The starting design is a 65-residue minibinder that lays two helices across a mostly helical face of its target, a DUF3969 family protein from Paenibacillus.

Target sequence: MNLNIELNQSEEIQKFLCILNLGMLDSLMEGVLTFEEAHTYLYRPYIAQLLKQNSANQSIIELFEECCMLEDISDIAPEKLTETFQQKKKETLYVLKSLSTTENSMYWINKFDE

Starting binder: ELKKLFKKFVFVYRRMLRRLKESKKLFGSENDEDFYDQLKRYENKFFKLFFEVLAEVEEEEEKEQ

Modelled complex:
């Protein structure tokens, strides 16, 4: 079974990533996902390069670069982690709030394949 | 404690470099400027974190005197 998600506008891609990032941050805060899973699924430096190539705003690019360092903070300064999670949630919401709603918005779930 | 912090710093720094190199390979890019720009941004953030923690460790050691 394959889930296909179709996003073809920069603003919708950025919205999707921001919404996904809120879920990831909460999952890490609650210990439901590990940092290894977060790196595997979302927090690879590759994400910032993809965003840059697709003309995303600098704010979301920096946000994801900084989120890729969350594991490093957990290793070096674990006492700062809770504050950092809350700050990244606020930044993610700020970016999400700043993104336009387009008239051509589409359903993001394309299909489930076998 | 300082030795422990330094060992963590080295480990985390090497992990960061490996992850950046993997990202570069995924692009298949010969654009080394983008790689070095990203590396520099990560290094700046990483050293900022390290020196903040170092200062806190030194402050705690002074209080224990």
């Amino acid at each position: 079974m394959n889930l296909n998600i179709e996003l073809n506008q920069s603003e919708e891609i950025q919205k999707f990533l921001c919404i996904l990032n809120l879920g990831m941050l909460d999952s890490l805060m609650e210990g439901v996902l590990t940092f290894e899973e977060a790196h595997t699924y979302l927090y690879r430096p590759y994400i910032a390069q993809l965003l840059k190539q697709n003309s995303a705003n600098q704010s979301i690019i920096e946000l994801f670069e900084e989120c890729c360092m969350l594991e490093d903070i957990s290793d070096i300064a674990p006492e700062k982690l809770t504050e950092t999670f809350q700050q990244k949630k606020k930044e993610t919401l700020y970016v999400l709030k700043s993104l336009s709603t387009t008239e051509n918005s589409m359903y993001w779930i394309n299909k489930f394949d076998e | 404690e300082l030795k422990k912090l330094f060992k963590k710093f080295v480990f985390v720094y090497r992990r960061m470099l490996r992850r950046l190199k993997e990202s570069k390979k995924l692009f298949g890019s010969e654009n080394d400027e983008d790689f070095y720009d990203q590396l520099k941004r990560y290094e700046n953030k990483f050293f900022k974190l390290f020196f903040e923690v170092l200062a806190e460790v030194e402050e705690e050691e002074e209080k224990e005197q």

On binder helix 1, Val12, Arg15 and Arg19 face an acidic patch formed by target Glu71, Asp72 and Asp75, while Leu20, Ser23, Leu26 and Phe27 gather around target Pro45 and Tyr46. Helix 2 runs past target Glu65, Met69 and Ile76. All structures and binding effects here are computed, not measured. Each mutant is made from the working design, the best so far, and compared with it. Residues belong to the binder unless assigned to the target.

## Mutant 1

Problem: Phe27 rests against target Tyr46, Gln49 and Gln53, and Glu52 grazes target Lys80. Is predicted binding worse or better with F27S/E52Y?

Solution: Neither; it is about unchanged, and the starting design stays. Ser27 only brushes target Tyr46, while Tyr52 meets target Ala77 and Lys80. The loss and gain may offset each other.

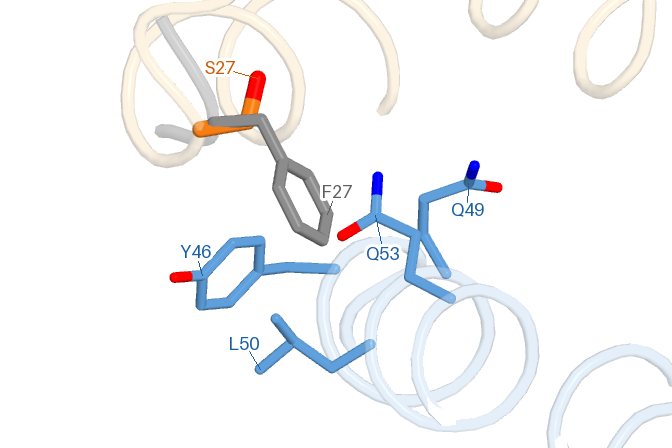
F27S beside target Tyr46, Gln49 and Gln53, with the old side chain gray, the new one orange and target residues blue. Dashes in these pictures mark polar contacts in a single prediction; only those that persist from model to model count as bonds in the text.

## Mutant 2

Problem: Phe11 skims target Asp75. Arg19 lies against target His39 and Pro45 and forms a salt bridge with target Glu71. What happens to binding with F11L/R19N?

Solution: It is predicted to weaken. Leu11 makes no lasting contact, and Asn19 keeps the packing without the salt bridge. The missing charge may be responsible, but neither substitution is tested alone.

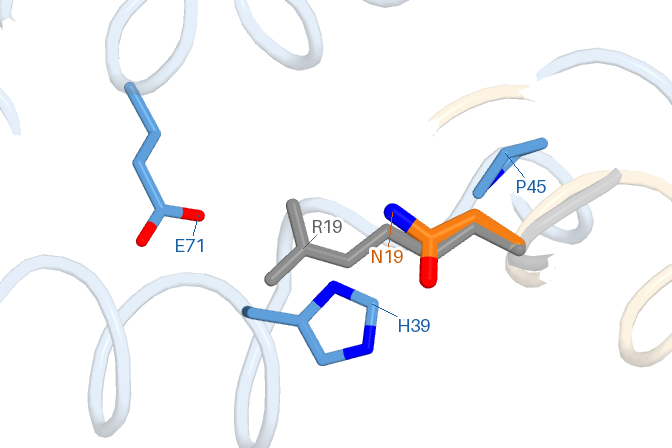
R19N beside target His39, Pro45 and Glu71.

## Mutant 3

Problem: Arg15 forms salt bridges with target Glu71, Asp72 and Asp75, and Val53 touches target Ile76. How does binding shift, if at all, with R15D/V53E?

Solution: Predicted binding shifts sharply downward, and the binder cannot be placed reliably. Asp15 would bring negative charge into an acidic patch, so repulsion is a likely cause, though a charged Glu53 beside a hydrophobic residue could contribute.

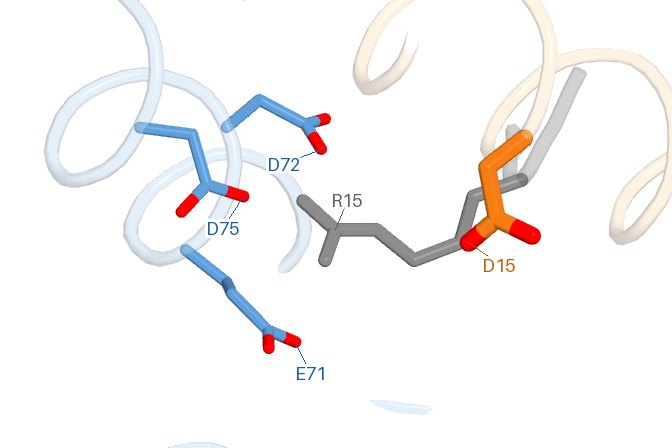
R15D laid onto the earlier design's pose, with target Glu71, Asp72 and Asp75.

## Mutant 4

Problem: Lys8 just reaches target Asp75, Arg41 pairs with target Glu65, and Tyr42 covers target Glu65, Cys68 and Met69. Is binding lost with K8N/R41L/Y42M?

Solution: Yes, predicted binding declines steeply, leaving no trustworthy arrangement of the complex. Removing positive charges and an aromatic ring from beside an acidic surface plausibly does the harm, but the effects cannot be separated.

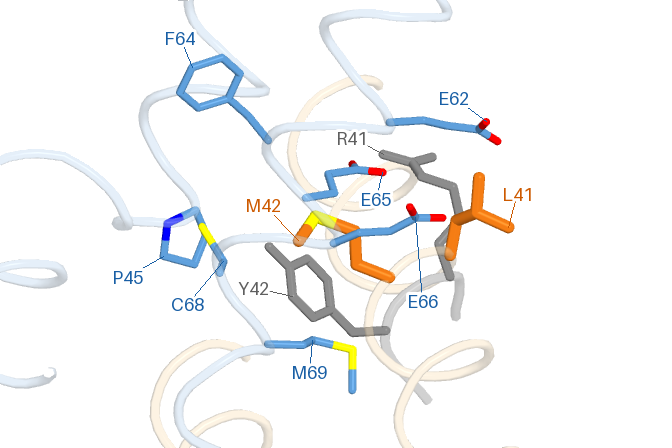
R41L/Y42M laid onto the earlier design's pose, with target Glu65, Cys68 and Met69.

## Mutant 5

Problem: Asp34 forms a salt bridge with target Lys52, and Val53 sits against target Ile76. Evaluate D34W/V53W against the working design.

Solution: It is predicted to underperform. Trp34 hydrogen-bonds to target Gln49, and Trp53 contacts target Ile76 and Ala77. However, Phe46 and Leu49 leave target Ile76, and Gln38 loses its hydrogen bond to the backbone of target Pro45. The bulky rings may unseat helix 2.

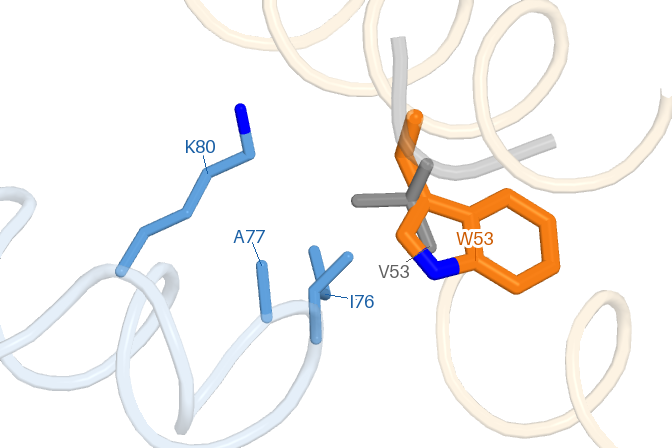
V53W beside target Ile76, Ala77 and Lys80.

## Mutant 6

Problem: Val12 contacts target Asp72, Asp75 and Ile76, and Leu49 nestles against target Ile73 and Ile76. Is predicted binding worse or better with V12I/L49P?

Solution: Much worse. Ile12 keeps the same partners, but Pro49 has no stable contact. Proline is the likelier cause, since it removes leucine's hydrophobic reach and lacks the backbone amide hydrogen that a helix uses.

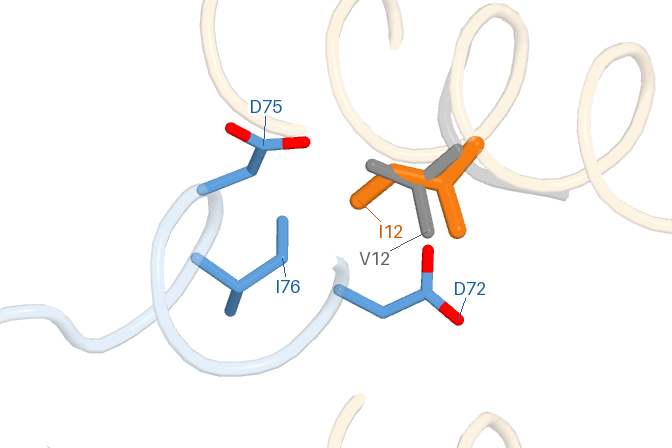
V12I beside target Asp72, Asp75 and Ile76.

## Mutant 7

Problem: Arg19 touches target His39 and Pro45 and pairs with target Glu71, while Leu20 also meets that proline. What happens to binding with R19H/L20H?

Solution: The prediction is roughly unchanged, so the starting design remains. Both histidines preserve the packing, and Tyr42 gains a hydrogen bond to target Asp72. Losing the Arg19 salt bridge appears tolerable here, perhaps because new contacts compensate.

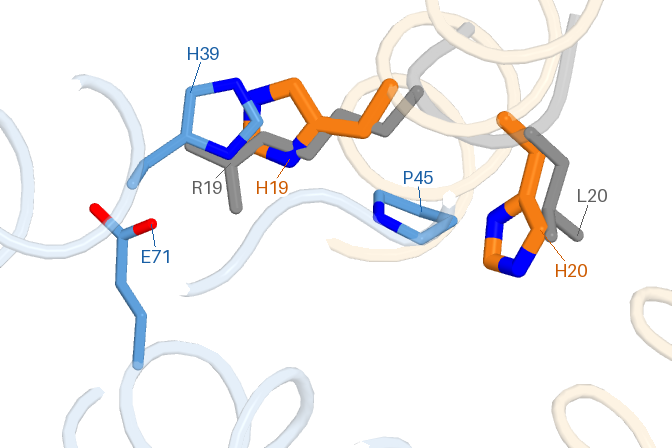
R19H/L20H beside target His39, Pro45 and Glu71.

## Mutant 8

Problem: Phe11 makes glancing contact with target Asp75, and Val12 lies against target Asp72, Asp75 and Ile76. How does binding shift, if at all, with F11K/V12S?

Solution: Predicted binding shifts upward, and this becomes the working design. Ser12 hydrogen-bonds to target Asp72, and Arg41 gains a hydrogen bond to target Gln49. A small hydroxyl probably suits the acidic patch better than valine does. Lys11 has no fixed partner, though its charge may help from a distance.

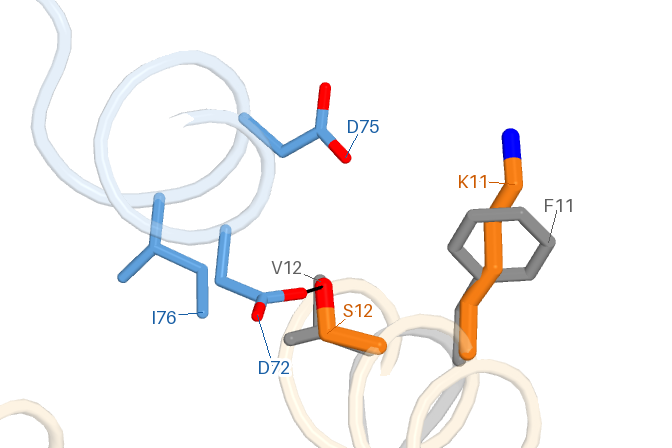
F11K/V12S beside target Asp72, Asp75 and Ile76.

## Mutant 9

Problem: Phe6 has no regular target contact. Arg19 now pairs with target Glu36 and Glu71 besides touching target His39 and Pro45, and Phe27 covers target Tyr46, Gln49, Leu50 and Gln53. Is binding lost with F6Y/R19N/F27M?

Solution: No, it is predicted to be preserved, though the mutant is not adopted. Tyr6 stays uninvolved, and Met27 keeps phenylalanine's partners. Asn19 loses the salt bridges, while Glu22 gains one with target Arg44, possibly compensating. R19N therefore does not always bring the decline seen in mutant 2.

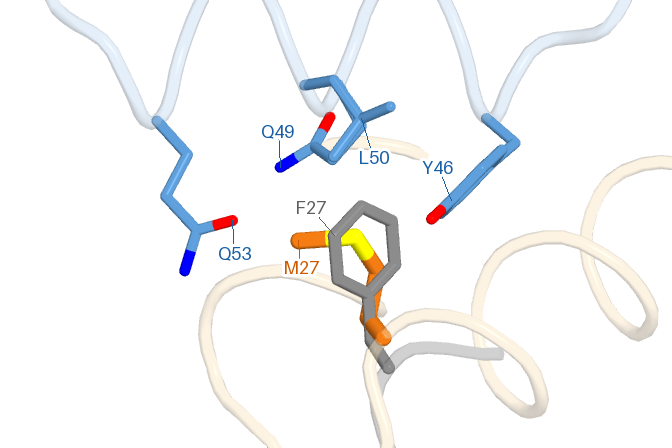
F27M beside target Tyr46, Gln49, Leu50 and Gln53.

## Mutant 10

Problem: Phe9 grazes target Ile76, and Leu26 leans on target Tyr46. Evaluate F9D/L26M against the working design.

Solution: It is expected to underperform. Both new residues keep those contacts, but Ser12 moves its hydrogen bond from target Asp72 to target Asp75. The contacts offer no clear explanation, although extra negative charge near the acidic patch may be unfavorable.

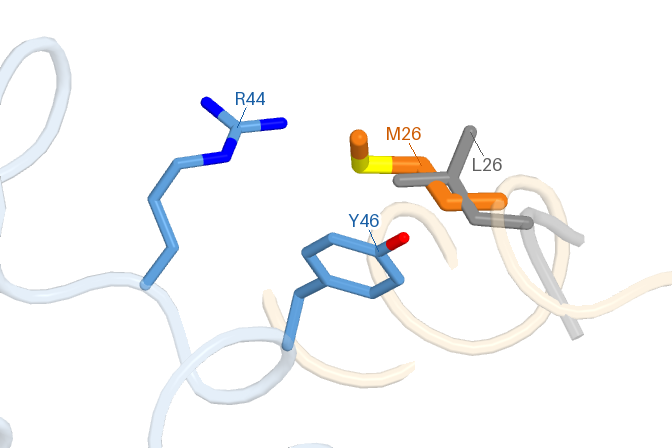
L26M beside target Arg44 and Tyr46.

## Mutant 11

Problem: Arg19 bridges target Glu36 and Glu71, Leu26 touches target Tyr46, and Leu49 meets target Ile73 and Ile76. Is predicted binding worse or better with R19K/L26Y/L49M?

Solution: Far worse. Lys19 keeps the salt bridge to target Glu71 but loses target Glu36, Tyr26 moves to target Arg44, and Met49 holds only target Ile73. Several modest losses may add up, even though charge and hydrophobic character are largely conserved.

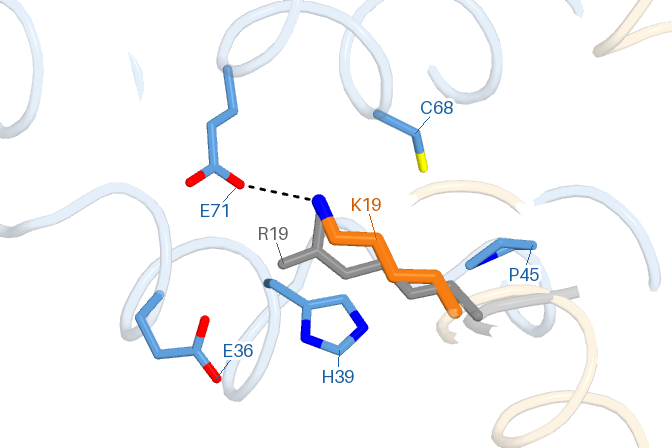
R19K beside target Glu36, His39, Pro45 and Glu71.

## Mutant 12

Problem: Leu26 touches target Tyr46, Phe27 spans target Tyr46, Gln49, Leu50 and Gln53, and Phe46 rests on target Met69. What happens to binding with L26E/F27M/F46L?

Solution: It is predicted to improve, and all three substitutions join the working design. Glu26 adds a salt bridge with target Arg44 while staying against target Tyr46. Met27 keeps the same neighbors, and Leu46 reaches target Met69 and Asp72. The new charge pair is a plausible reason, though no mutant isolates it.

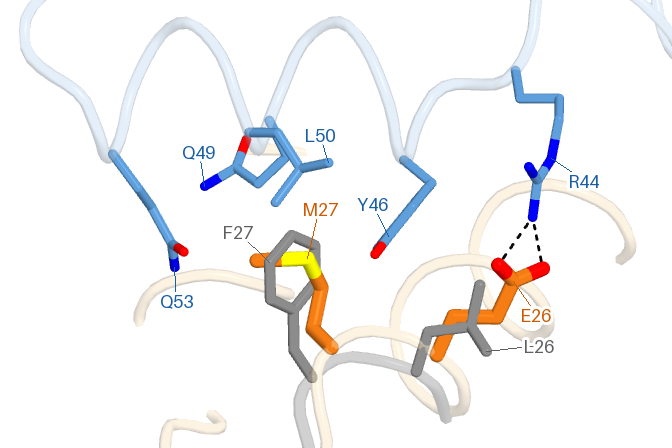
L26E/F27M beside target Arg44, Tyr46, Gln49 and Gln53.

## Mutant 13

Problem: Ser12 hydrogen-bonds to target Asp72, and Gln38 to the backbone of target Pro45. Lys45 lies along target Glu65 and Met69 and pairs with target Glu66. How does binding shift, if at all, with S12D/Q38M/K45L?

Solution: The prediction hardly shifts, and the working design stands. Asp12 sits near the like charges of target Asp72 and Asp75 but also touches target Ile76. Met38 contacts target Pro45 and Gln49, and Leu45 retains lysine's packing. Added nonpolar contact may balance the poorer electrostatics.

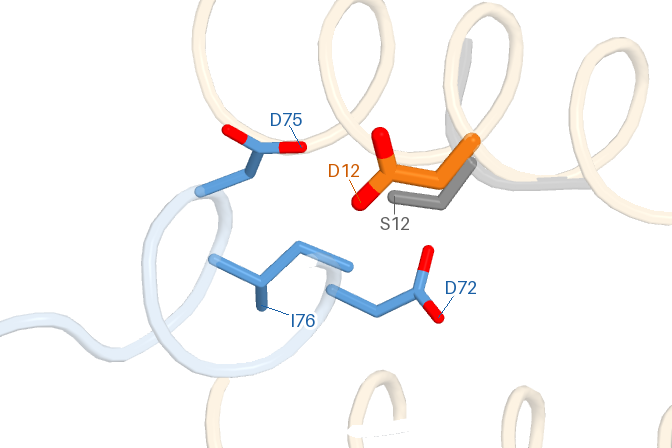
S12D beside target Asp72, Asp75 and Ile76.

## Mutant 14

Problem: Arg19 engages target Glu36, His39, Pro45 and Glu71, while Leu46 contacts target Met69 and Asp72. Is binding lost with R19A/L46A?

Solution: Yes, predicted binding declines sharply. Ala19 reaches only target Pro45, and Ala46 scarcely meets target Met69. Unlike histidine or asparagine at 19, alanine gives up target His39 as well as the salt bridges, so lost packing at either position may matter.

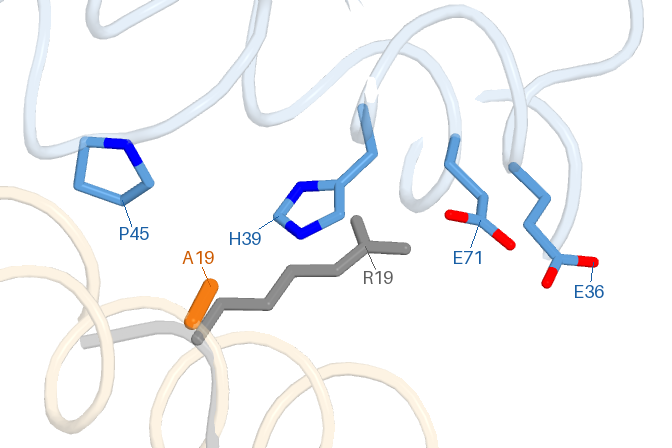
R19A beside target Glu36, His39, Pro45 and Glu71.

## Mutant 15

Problem: Glu52 has no consistent partner, Val53 touches target Ile76, and Glu56 pairs with target Lys80 near the like charge of target Glu79. Evaluate E52Y/V53S/E56V against the working design.

Solution: It is predicted to roughly match it and is not kept. Tyr52 contacts target Ala77 and Lys80 and hydrogen-bonds to target Glu79, while Ser53 bonds to the backbone of target Ile76. Val56 sheds both an attraction and a repulsion. These exchanges seem to balance.

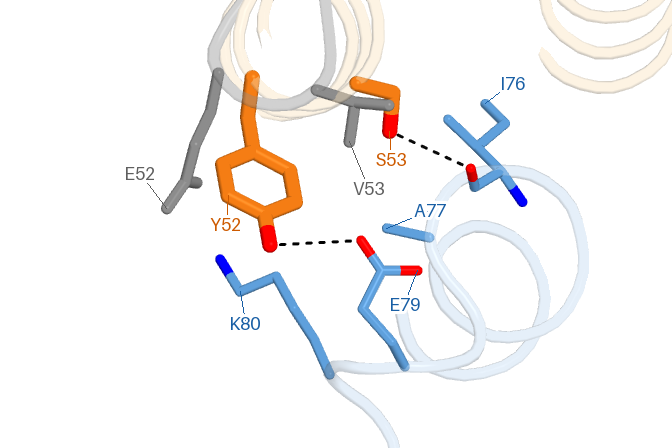
E52Y/V53S beside target Ile76, Ala77, Glu79 and Lys80.

## Mutant 16

Problem: Ser12 hydrogen-bonds to target Asp72, Arg15 bridges target Glu71, Asp72 and Asp75, and Gln38 bonds to the backbone of target Pro45. Is predicted binding worse or better with S12D/R15N/Q38G?

Solution: Far worse, with no dependable placement of the binder. Asp12 is tolerated in mutant 13, where Arg15 remains, so losing the arginine is a likely cause. Glycine at 38 may also destabilize helix 2.

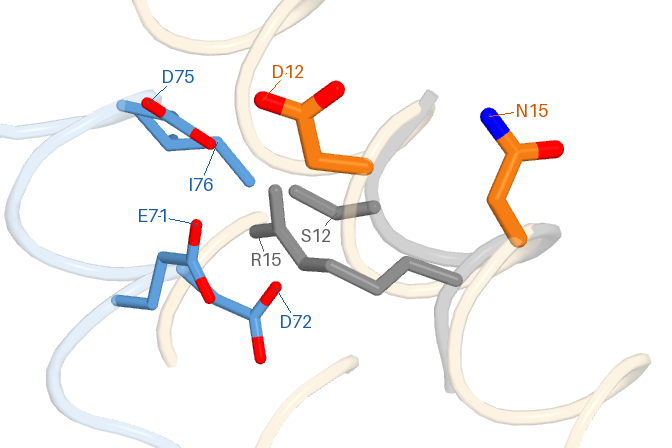
S12D/R15N laid onto the earlier design's pose, with target Glu71, Asp72 and Asp75.

## Mutant 17

Problem: Glu26 pairs with target Arg44, Arg41 bonds to target Gln49 and Glu65, and Leu49 lies against target Asp72, Ile73 and Ile76. What happens to binding with E26R/R41M/L49R?

Solution: It is predicted to become much weaker. Arg26 and Met41 keep some packing but lose the salt bridges. Arg49 still touches target Ile73, yet leaves target Ile76 and approaches the positive target Lys80. Each substitution worsens the charge match, so all may contribute.

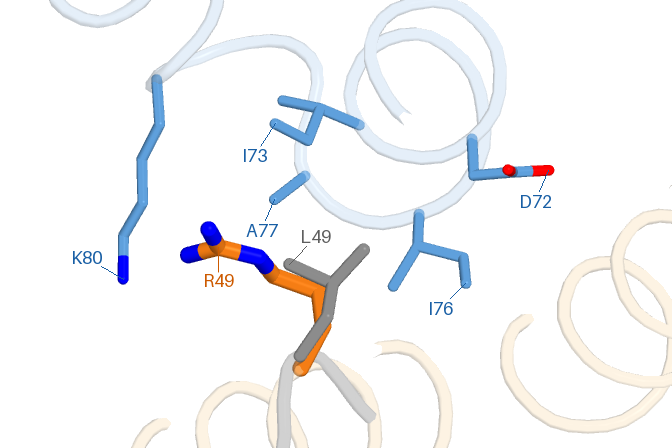
L49R beside target Ile73, Ile76 and Lys80.

## Mutant 18

Problem: Neither Phe50 nor Glu59 makes lasting contact with the target. How does binding shift, if at all, with F50Y/E59A?

Solution: Predicted binding does not shift appreciably, and the working design stays. Tyr50 and Ala59 also lie outside the interface, which probably explains the result.

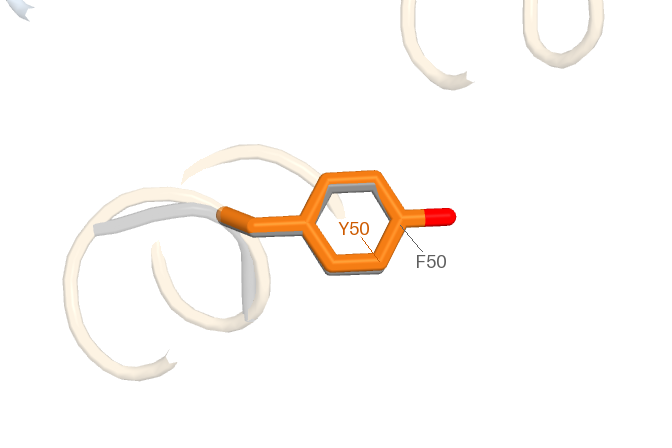
F50Y, with no target residue close enough to be drawn.

## The resulting design

The best design is mutant 12, which carries F11K/V12S/L26E/F27M/F46L. It is predicted to bind better than the starting design, and its interface is modelled with confidence.

Final binder: ELKKLFKKFVKSYRRMLRRLKESKKEMGSENDEDFYDQLKRYENKLFKLFFEVLAEVEEEEEKEQ

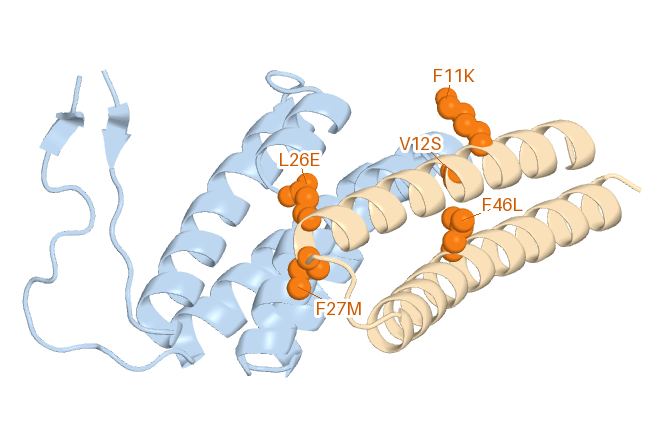
The whole final complex, with the target pale blue, the binder pale orange and side chains that differ from the start as orange spheres.

On helix 1, the predictions favor positive charge facing target Glu71, Asp72 and Asp75, above all Arg15, with a small hydrogen-bonding residue such as Ser12 nearby. Arg19 supplies both salt bridges and packing, although histidine or asparagine can serve in some combinations. Around target Pro45 and Tyr46, the favored design has Ser23 bonding to the backbone, an acidic residue at 26 for target Arg44, and a sizeable nonpolar side chain at 27.

On helix 2, they favor Arg41 and Tyr42 near target Glu65, a substantial hydrophobic residue at 46 against target Met69, and leucine at 49 against target Ile73 and Ile76. Positions 6, 50, 52 and 59 appear permissive.

The predictions disfavor removing the charge at 15 or 41, trimming 19 and 46 together to alanine, crowding 34 and 53 with tryptophan, and putting proline, arginine or even methionine at 49. Because every mutant combines substitutions, these preferences for individual positions remain inferences.